How does an antibody grip a surface where greasy side chains sit right beside positive charges? This site on FlgA, the flagellar basal body P-ring formation protein from Marinobacterium, mixes leucine, valine and isoleucine with lysine and arginine along its strands and loops. A binder has to cover the nonpolar groups without cutting the charged ones off from water or a partner.

The target sequence: MLEASLAVRRGDRVTLEVRKGALLIRTTGTALQDARLNEQVDVENQSSGRQVRGTVTAPGVVTVR

The starting antibody Fv: VH: EVQLQESGPGLVQPSQSLSITCTVSGFSLDFSQVHWVRQSPGKGLEWLGVIDDVDKKLYNAAFISRLSISKDNSKSQVFFKMNSLQTNDTAIYFCVRDDMIYFEDEYWGQGTLVTVSA VL: DVLMTQTPLSLPVSLGDQASISCRSSQTLEDDDGDTWLEWYLQKPGQSPKLLIYKATETPSGVPDRFSGSGSGTDFTLKISRVEAADLGVYYCFQFNYAPLTFGGGTKLEIK

Predicted structure:
Amino acid sequence: MLEASLAVRRGDRVTLEVRKGALLIRTTGTALQDARLNEQVDVENQSSGRQVRGTVTAPGVVTVR
Amino acid sequence: EVQLQESGPGLVQPSQSLSITCTVSGFSLDFSQVHWVRQSPGKGLEWLGVIDDVDKKLYNAAFISRLSISKDNSKSQVFFKMNSLQTNDTAIYFCVRDDMIYFEDEYWGQGTLVTVSA
Amino acid sequence: DVLMTQTPLSLPVSLGDQASISCRSSQTLEDDDGDTWLEWYLQKPGQSPKLLIYKATETPSGVPDRFSGSGSGTDFTLKISRVEAADLGVYYCFQFNYAPLTFGGGTKLEIK
């Protein structure tokens, strides 16, 4: 089923996780494309308005490395 | 324009508590981490702890028994409290905004000197 | 705790000299993904520290290209290719691969 494989849809409000060494930040962004688990997606960071690219690590969750 | 300003008591007697308020502008505490760092002649720069955008805290273990960090997002303020001060806690105390996504968006307050003296 | 050892403690130079500052960590600052969580800061007299280098080797926008970072694992170097008066102050390395986050002891860059 095509719909069952998407973990993030364009326009979704997603959790944006950043893990840098011992630090973790979680913030909110807007997904700019559809994506499946383990795929890359661009997210507009709600705090700064800038785009970052991350990996979909769970439904609605994008991790920036 | 991002700004942080620390406001503290200046002089504190031994065994008393320290309270410092960091007032921020130009960014939202809903979406930032704020660190506390101090600087003293004896120990240089020491990281004390951080409060994140969802109020999770991470403290330096050396201070965890006497340190509390909190914030009020509606007032754009971060609060630092440290109990049981001794003379070796004399230092300049800084609050620091760190946007971990964009390394160029680190901002330090000017610092506030806290002297612990009888 | 990760110990950060800087050498030298004081580095007297003439303007125009190259300067080199060393930082050693007691544990690797490289994470499982291959990223290195080491930063360099400059604190000019009477000012707060300012970021010079991140991820051991990367230079933020606005930092002059005469500053460069190198090294990996536990051994790191900051170089200044031609020292200017504006570069005087205390340089700190800083790690955040492990909590607690820790600074080096500082290196004072000063005129002979």

Every structure and outcome here is a computer prediction, not a measurement. Antibody residues carry H: for the heavy chain or L: for the light chain, numbered sequentially along each, and residues without a prefix belong to FlgA. Each candidate is built on the working design, the best one so far.

The first candidate swaps H:leucine 58 to arginine, and in simulations of the complex it is predicted to bind as favorably as the starting design. In CDR-H2, the leucine only grazes Ala22, while the arginine hydrogen bonds to that residue's backbone. The new bond may do little more than replace one with water, and the swap is not kept.

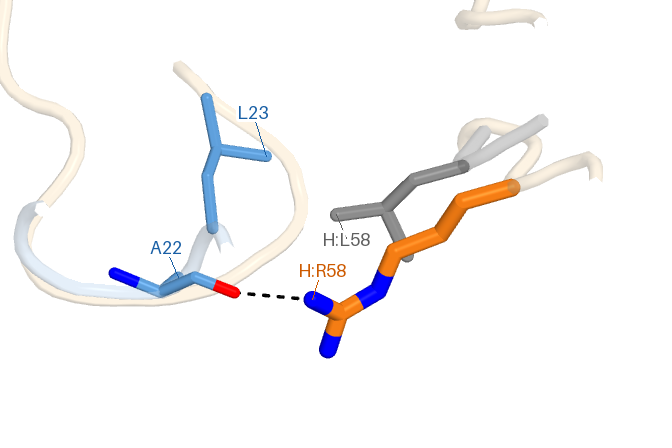
H:leucine 58 to arginine beside Ala22 and Leu23, with the old side chain in gray, the new one in orange and target residues in blue. In every panel, a dashed line is a polar contact in that particular model; the discussion ignores those that don't recur across predictions.

Swapping H:aspartate 53 to valine, also in CDR-H2, is expected to leave affinity intact. The aspartate skims Ile25, Arg26 and Thr27, and valine settles against the latter two. Elsewhere, H:Phe31 gains a backbone hydrogen bond to Thr27 and contact with Gln46, and H:Arg97 bonds to Ser47. These additions bring no clear benefit, so the working design stands.

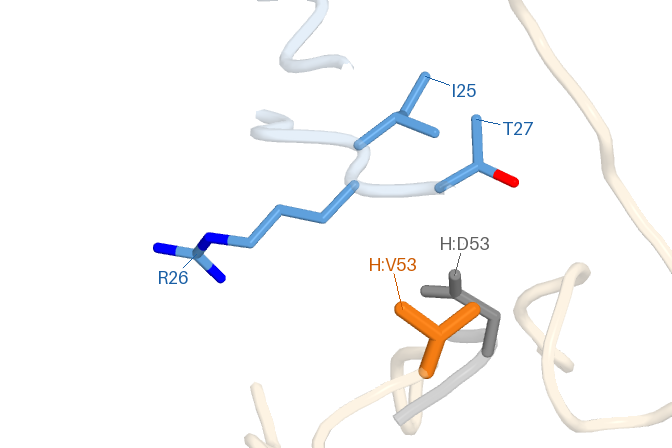
H:aspartate 53 to valine, with the target's Ile25, Arg26 and Thr27.

If H:aspartate 52 is changed to leucine, binding is likely to be better, according to the model. The aspartate brushes Leu24, and the leucine brushes both Leu24 and Ile25. Meanwhile H:His35 and L:Leu101 stop packing against Leu23, as does H:Met100 against Lys20. The contacts alone don't explain the gain, though leucine may be easier than a charged group to shield from water beside this nonpolar stretch. H:Leu52 joins the working design.

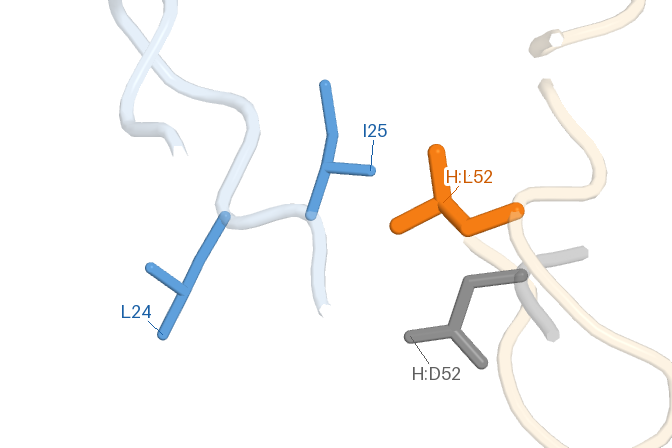
H:aspartate 52 to leucine, next to the target's Leu24 and Ile25.

For predicted binding, L:alanine 99 to phenylalanine makes the next candidate inferior to the working design. This CDR-L3 alanine hardly reaches Ala22, whereas the ring lies against Ala22 and Leu23. A close approach between the positive charges of H:Lys56 and Arg26 also disappears. Both changes look helpful, so the cost is unexplained, although the loop may accommodate a bulky ring poorly. Alanine stays.

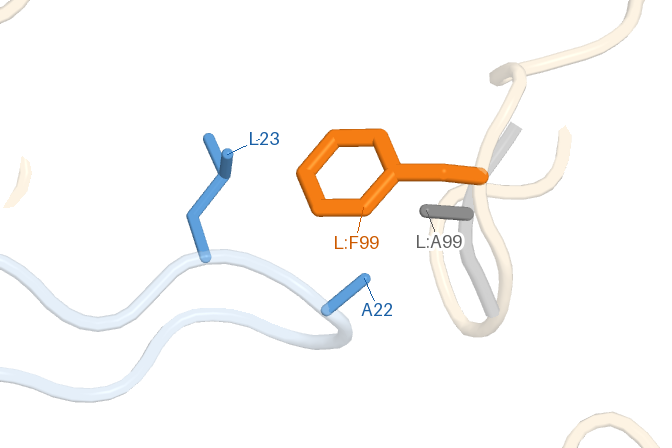
L:alanine 99 to phenylalanine, with the target's Ala22 and Leu23.

The H:methionine 100 to leucine candidate is predicted to bind about as well as the working design. From CDR-H3, the flexible methionine spreads across Leu16, Val18, Ile25, Arg26 and Thr27. The shorter leucine keeps Val18 and Ile25, while H:Phe31 picks up Leu16. Covering that nonpolar pair may be the main job here. Methionine remains in place.

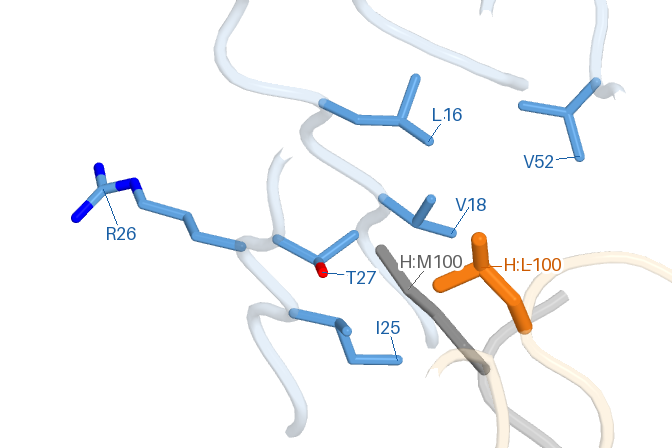
H:methionine 100 to leucine among the target's Leu16, Val18, Ile25, Arg26, Thr27 and Val52.

Changing H:tyrosine 102 to glycine leaves modelled binding unchanged. This CDR-H3 tyrosine rests against Arg50 and makes a backbone hydrogen bond to Lys20. Glycine gives up the packing but keeps the bond, which suggests that the ring contributes little on balance. The swap is not carried forward.

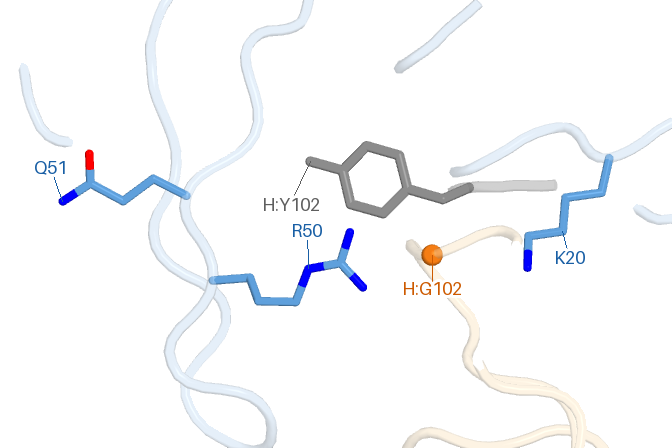
H:tyrosine 102 to glycine, with the target's Lys20, Arg50 and Gln51.

With L:tryptophan 37 changed to histidine, the antibody is predicted to bind less favorably than the working design. The broad tryptophan ring in CDR-L1 covers Lys20 and Gly21, but histidine reaches only Gly21. New packing appears elsewhere (H:Leu52 on Ile25, H:Asp98 on Lys20, L:Phe96 on Gly21), and H:Lys56 parts from Arg26, without making up the difference. The hydrocarbon stem of Lys20 probably benefits from a large ring to lie against, and tryptophan is retained.

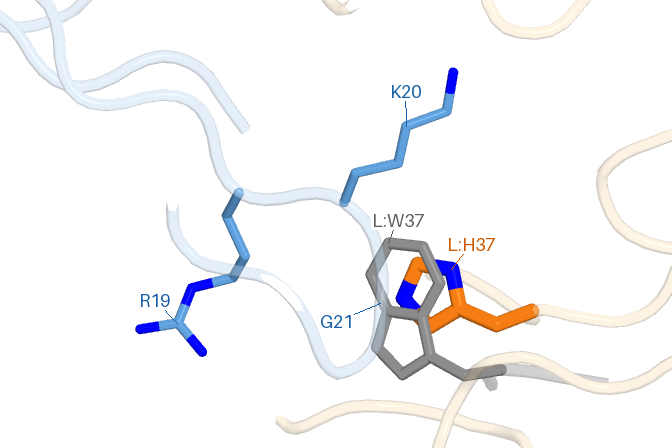
L:tryptophan 37 to histidine, beside the target's Arg19, Lys20 and Gly21.

Swapping H:aspartate 99 to methionine in CDR-H3 is expected to lower affinity. The aspartate forms a salt bridge with Arg50 and a backbone hydrogen bond to Lys20. Methionine finds no lasting contact, the antibody shifts on the target, and neighboring H:Asp98 loses its own salt bridge to Lys20. The negative charge seems to help anchor the loop between these basic residues, and the aspartate stays.

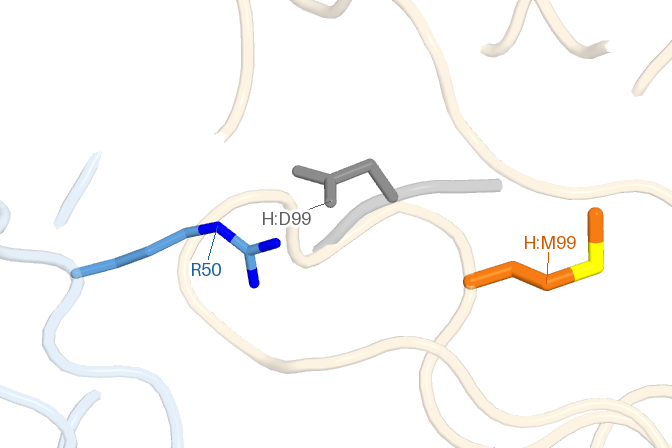
H:aspartate 99 to methionine, with the target's Arg50.

If H:tyrosine 102 to arginine and H:glutamate 106 to valine are made together, predicted binding is likely to be better. The arginine merely grazes Arg50, giving up the tyrosine's packing there and its backbone bond to Lys20. Farther along CDR-H3, neither glutamate nor valine holds a contact with FlgA. H:Met100 adds packing against Glu17, but that hardly explains the result. The effect may be indirect, through the shape of the loop, and neither swap can be credited alone. Both enter the working design.

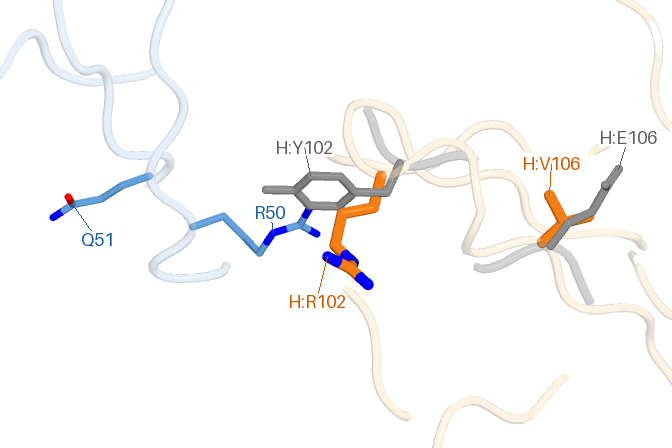
H:tyrosine 102 to arginine and H:glutamate 106 to valine, with the target's Arg50 and Gln51.

In terms of computed binding, H:phenylalanine 31 to tyrosine puts the candidate on par with the working design. Either ring, reaching from CDR-H1, nestles among Leu16, Thr27, Asn45, Arg50 and Val52. The added hydroxyl finds no hydrogen bond to the target, so the shared ring presumably does the work. H:Lys56 moves away from Arg26 with no evident reward, and phenylalanine is kept.

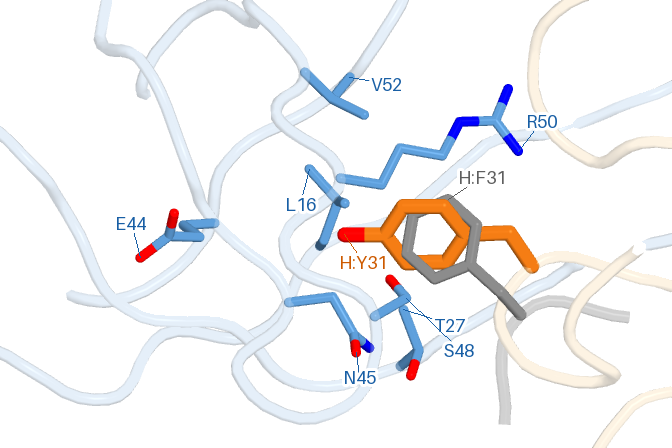
H:phenylalanine 31 to tyrosine, amid target residues including Leu16, Thr27, Asn45, Arg50 and Val52.

H:methionine 100 to leucine comes up again on the updated working design, and this candidate is predicted to bind about as well. Methionine now touches Glu17 as well as its earlier partners, and leucine again retreats to Val18 and Ile25. That supports the idea that the outlying contacts are worth little. The working design is unchanged.

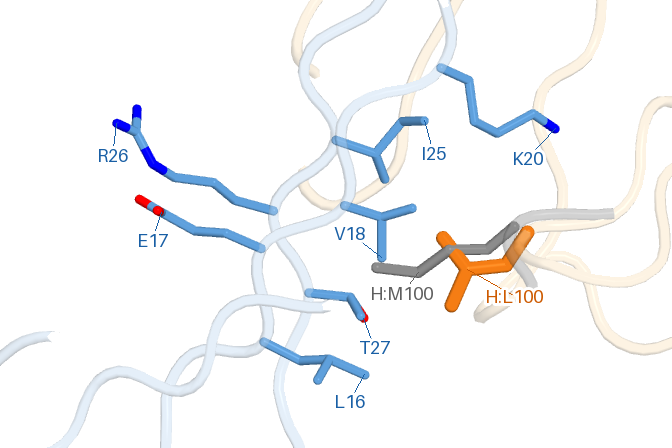
H:methionine 100 to leucine, with the target's Leu16, Glu17, Val18, Lys20, Ile25, Arg26 and Thr27.

Combining H:histidine 35 to leucine with L:asparagine 97 to phenylalanine greatly weakens modelled binding. In CDR-H1, the histidine's faint touch on Leu23 is lost. In CDR-L3, phenylalanine only skirts Gly21 and Ala22, as asparagine does. Other contacts rearrange: H:Met100 trades Leu16 and Glu17 for Arg19 and Lys20, and H:Leu52 replaces H:Gln33 against Ile25. One or both original residues may support the binding loops, but their effects cannot be separated. Both swaps are dropped.

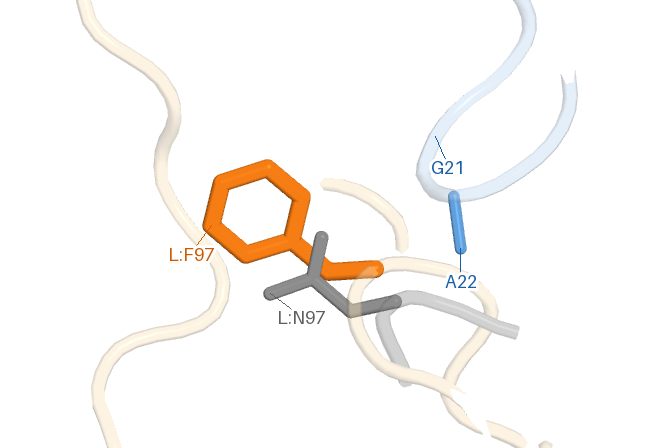
L:asparagine 97 to phenylalanine, beside the target's Gly21 and Ala22.

In simulations, the H:lysine 56 to glutamate candidate is predicted to bind as favorably as the working design. Reversing this CDR-H2 charge removes the positive group near Arg26, but the glutamate forms no salt bridge and only brushes Leu24. Water may already screen the repulsion, leaving little to gain. Lysine stays.

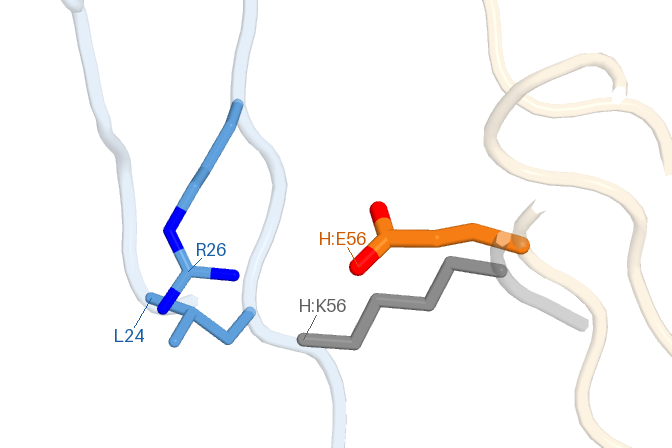
H:lysine 56 to glutamate, with the target's Leu24 and Arg26.

Swapping H:aspartate 53 to threonine is expected to raise affinity. In the working design the aspartate has no persistent partner on FlgA, while threonine sits against Ile25 and hydrogen bonds to the backbone of Arg26. H:Phe31 also gains Ser48, and H:Lys56 draws away from Arg26. Threonine offers both a methyl group and a hydroxyl, a plausible match for a strand with nonpolar side chains and an available backbone. The hydroxyl could explain why it helps where the similarly shaped valine does not, though valine is tested on an earlier design. H:Thr53 is adopted.

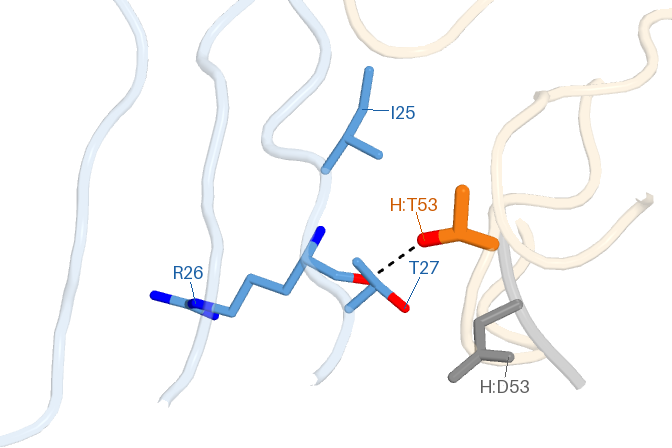
H:aspartate 53 to threonine beside Ile25, Arg26 and Thr27, with the old binder laid onto the new pose.

If H:methionine 100 to leucine is paired with H:isoleucine 101 to leucine, binding is predicted to be far poorer. H:Leu100 again holds only Val18 and Ile25, while H:Leu101 keeps the isoleucine's partners, Val52 and Val64. H:Leu52 gains packing on Ile25, but CDR-H1 loosens: H:Ser28 leaves Ser48, H:Asp30 loses its hydrogen bond to Ser47, and H:Phe31 loses Leu16. Since the methionine swap alone is tolerated in earlier designs, suspicion falls on the different branching of H:Leu101 or on the combination, though neither is isolated. Both swaps are discarded.

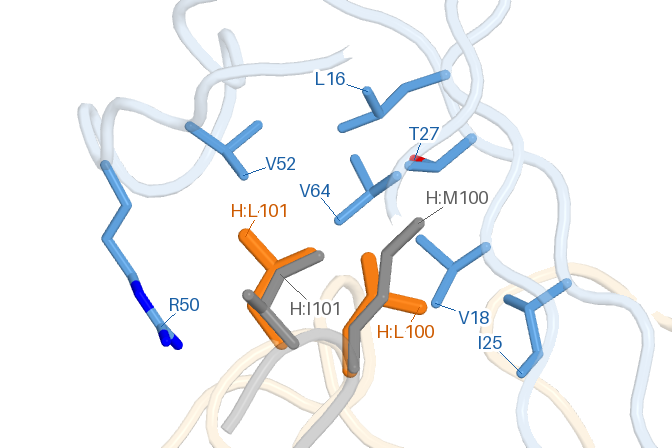
H:methionine 100 to leucine and H:isoleucine 101 to leucine, with target residues including Leu16, Val18, Ile25, Val52 and Val64.

The best design overall carries H:aspartate 52 to leucine, H:aspartate 53 to threonine, H:tyrosine 102 to arginine and H:glutamate 106 to valine. It is predicted to bind far better than the start, and its interface is modelled with confidence.

The final sequence: VH: EVQLQESGPGLVQPSQSLSITCTVSGFSLDFSQVHWVRQSPGKGLEWLGVILTVDKKLYNAAFISRLSISKDNSKSQVFFKMNSLQTNDTAIYFCVRDDMIRFEDVYWGQGTLVTVSA VL: DVLMTQTPLSLPVSLGDQASISCRSSQTLEDDDGDTWLEWYLQKPGQSPKLLIYKATETPSGVPDRFSGSGSGTDFTLKISRVEAADLGVYYCFQFNYAPLTFGGGTKLEIK

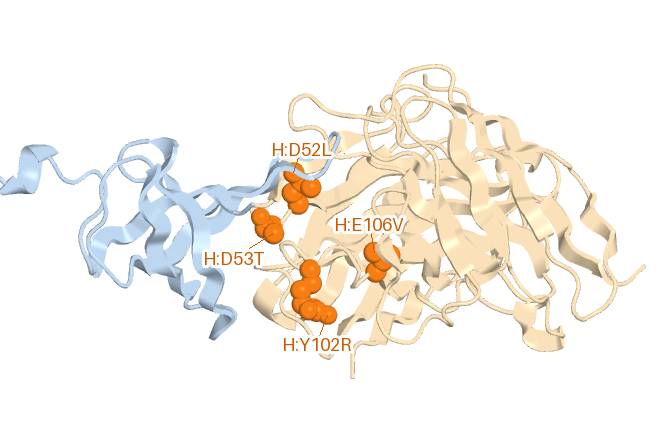
The final complex, with FlgA in pale blue, the antibody in pale orange and the side chains that differ from the start as orange spheres.

For this target, the predictions favor nonpolar cover over the strands, with acids placed where they can pair. The cover comes from an aromatic ring at H:31, between Leu16 and Arg50, methionine or leucine at H:100 over Val18 and Ile25, and H:Ile101 against Val52 and Val64. The acids are H:Asp98, facing Lys20, and H:Asp99, facing Arg50. Lys20 is also flanked by the rings of H:Phe103, L:Trp37 and L:Phe96, the last of which bonds backbone to backbone with Ala22. In CDR-H2, the predictions prefer leucine at H:52, which ends up against Leu23, and threonine at H:53, which can both pack and bond to the strand. Arginine at H:102 and valine at H:106 are favored as a pair, despite little direct contact.

The predictions argue against removing the acid at H:99, shrinking the ring at L:37 or placing a bulky ring at L:99. They strongly disfavor leucines at both H:100 and H:101, and H:Leu35 combined with L:Phe97. Extra contacts at the rim, or relief of the like charges near Arg26, are not enough by themselves to improve predicted binding.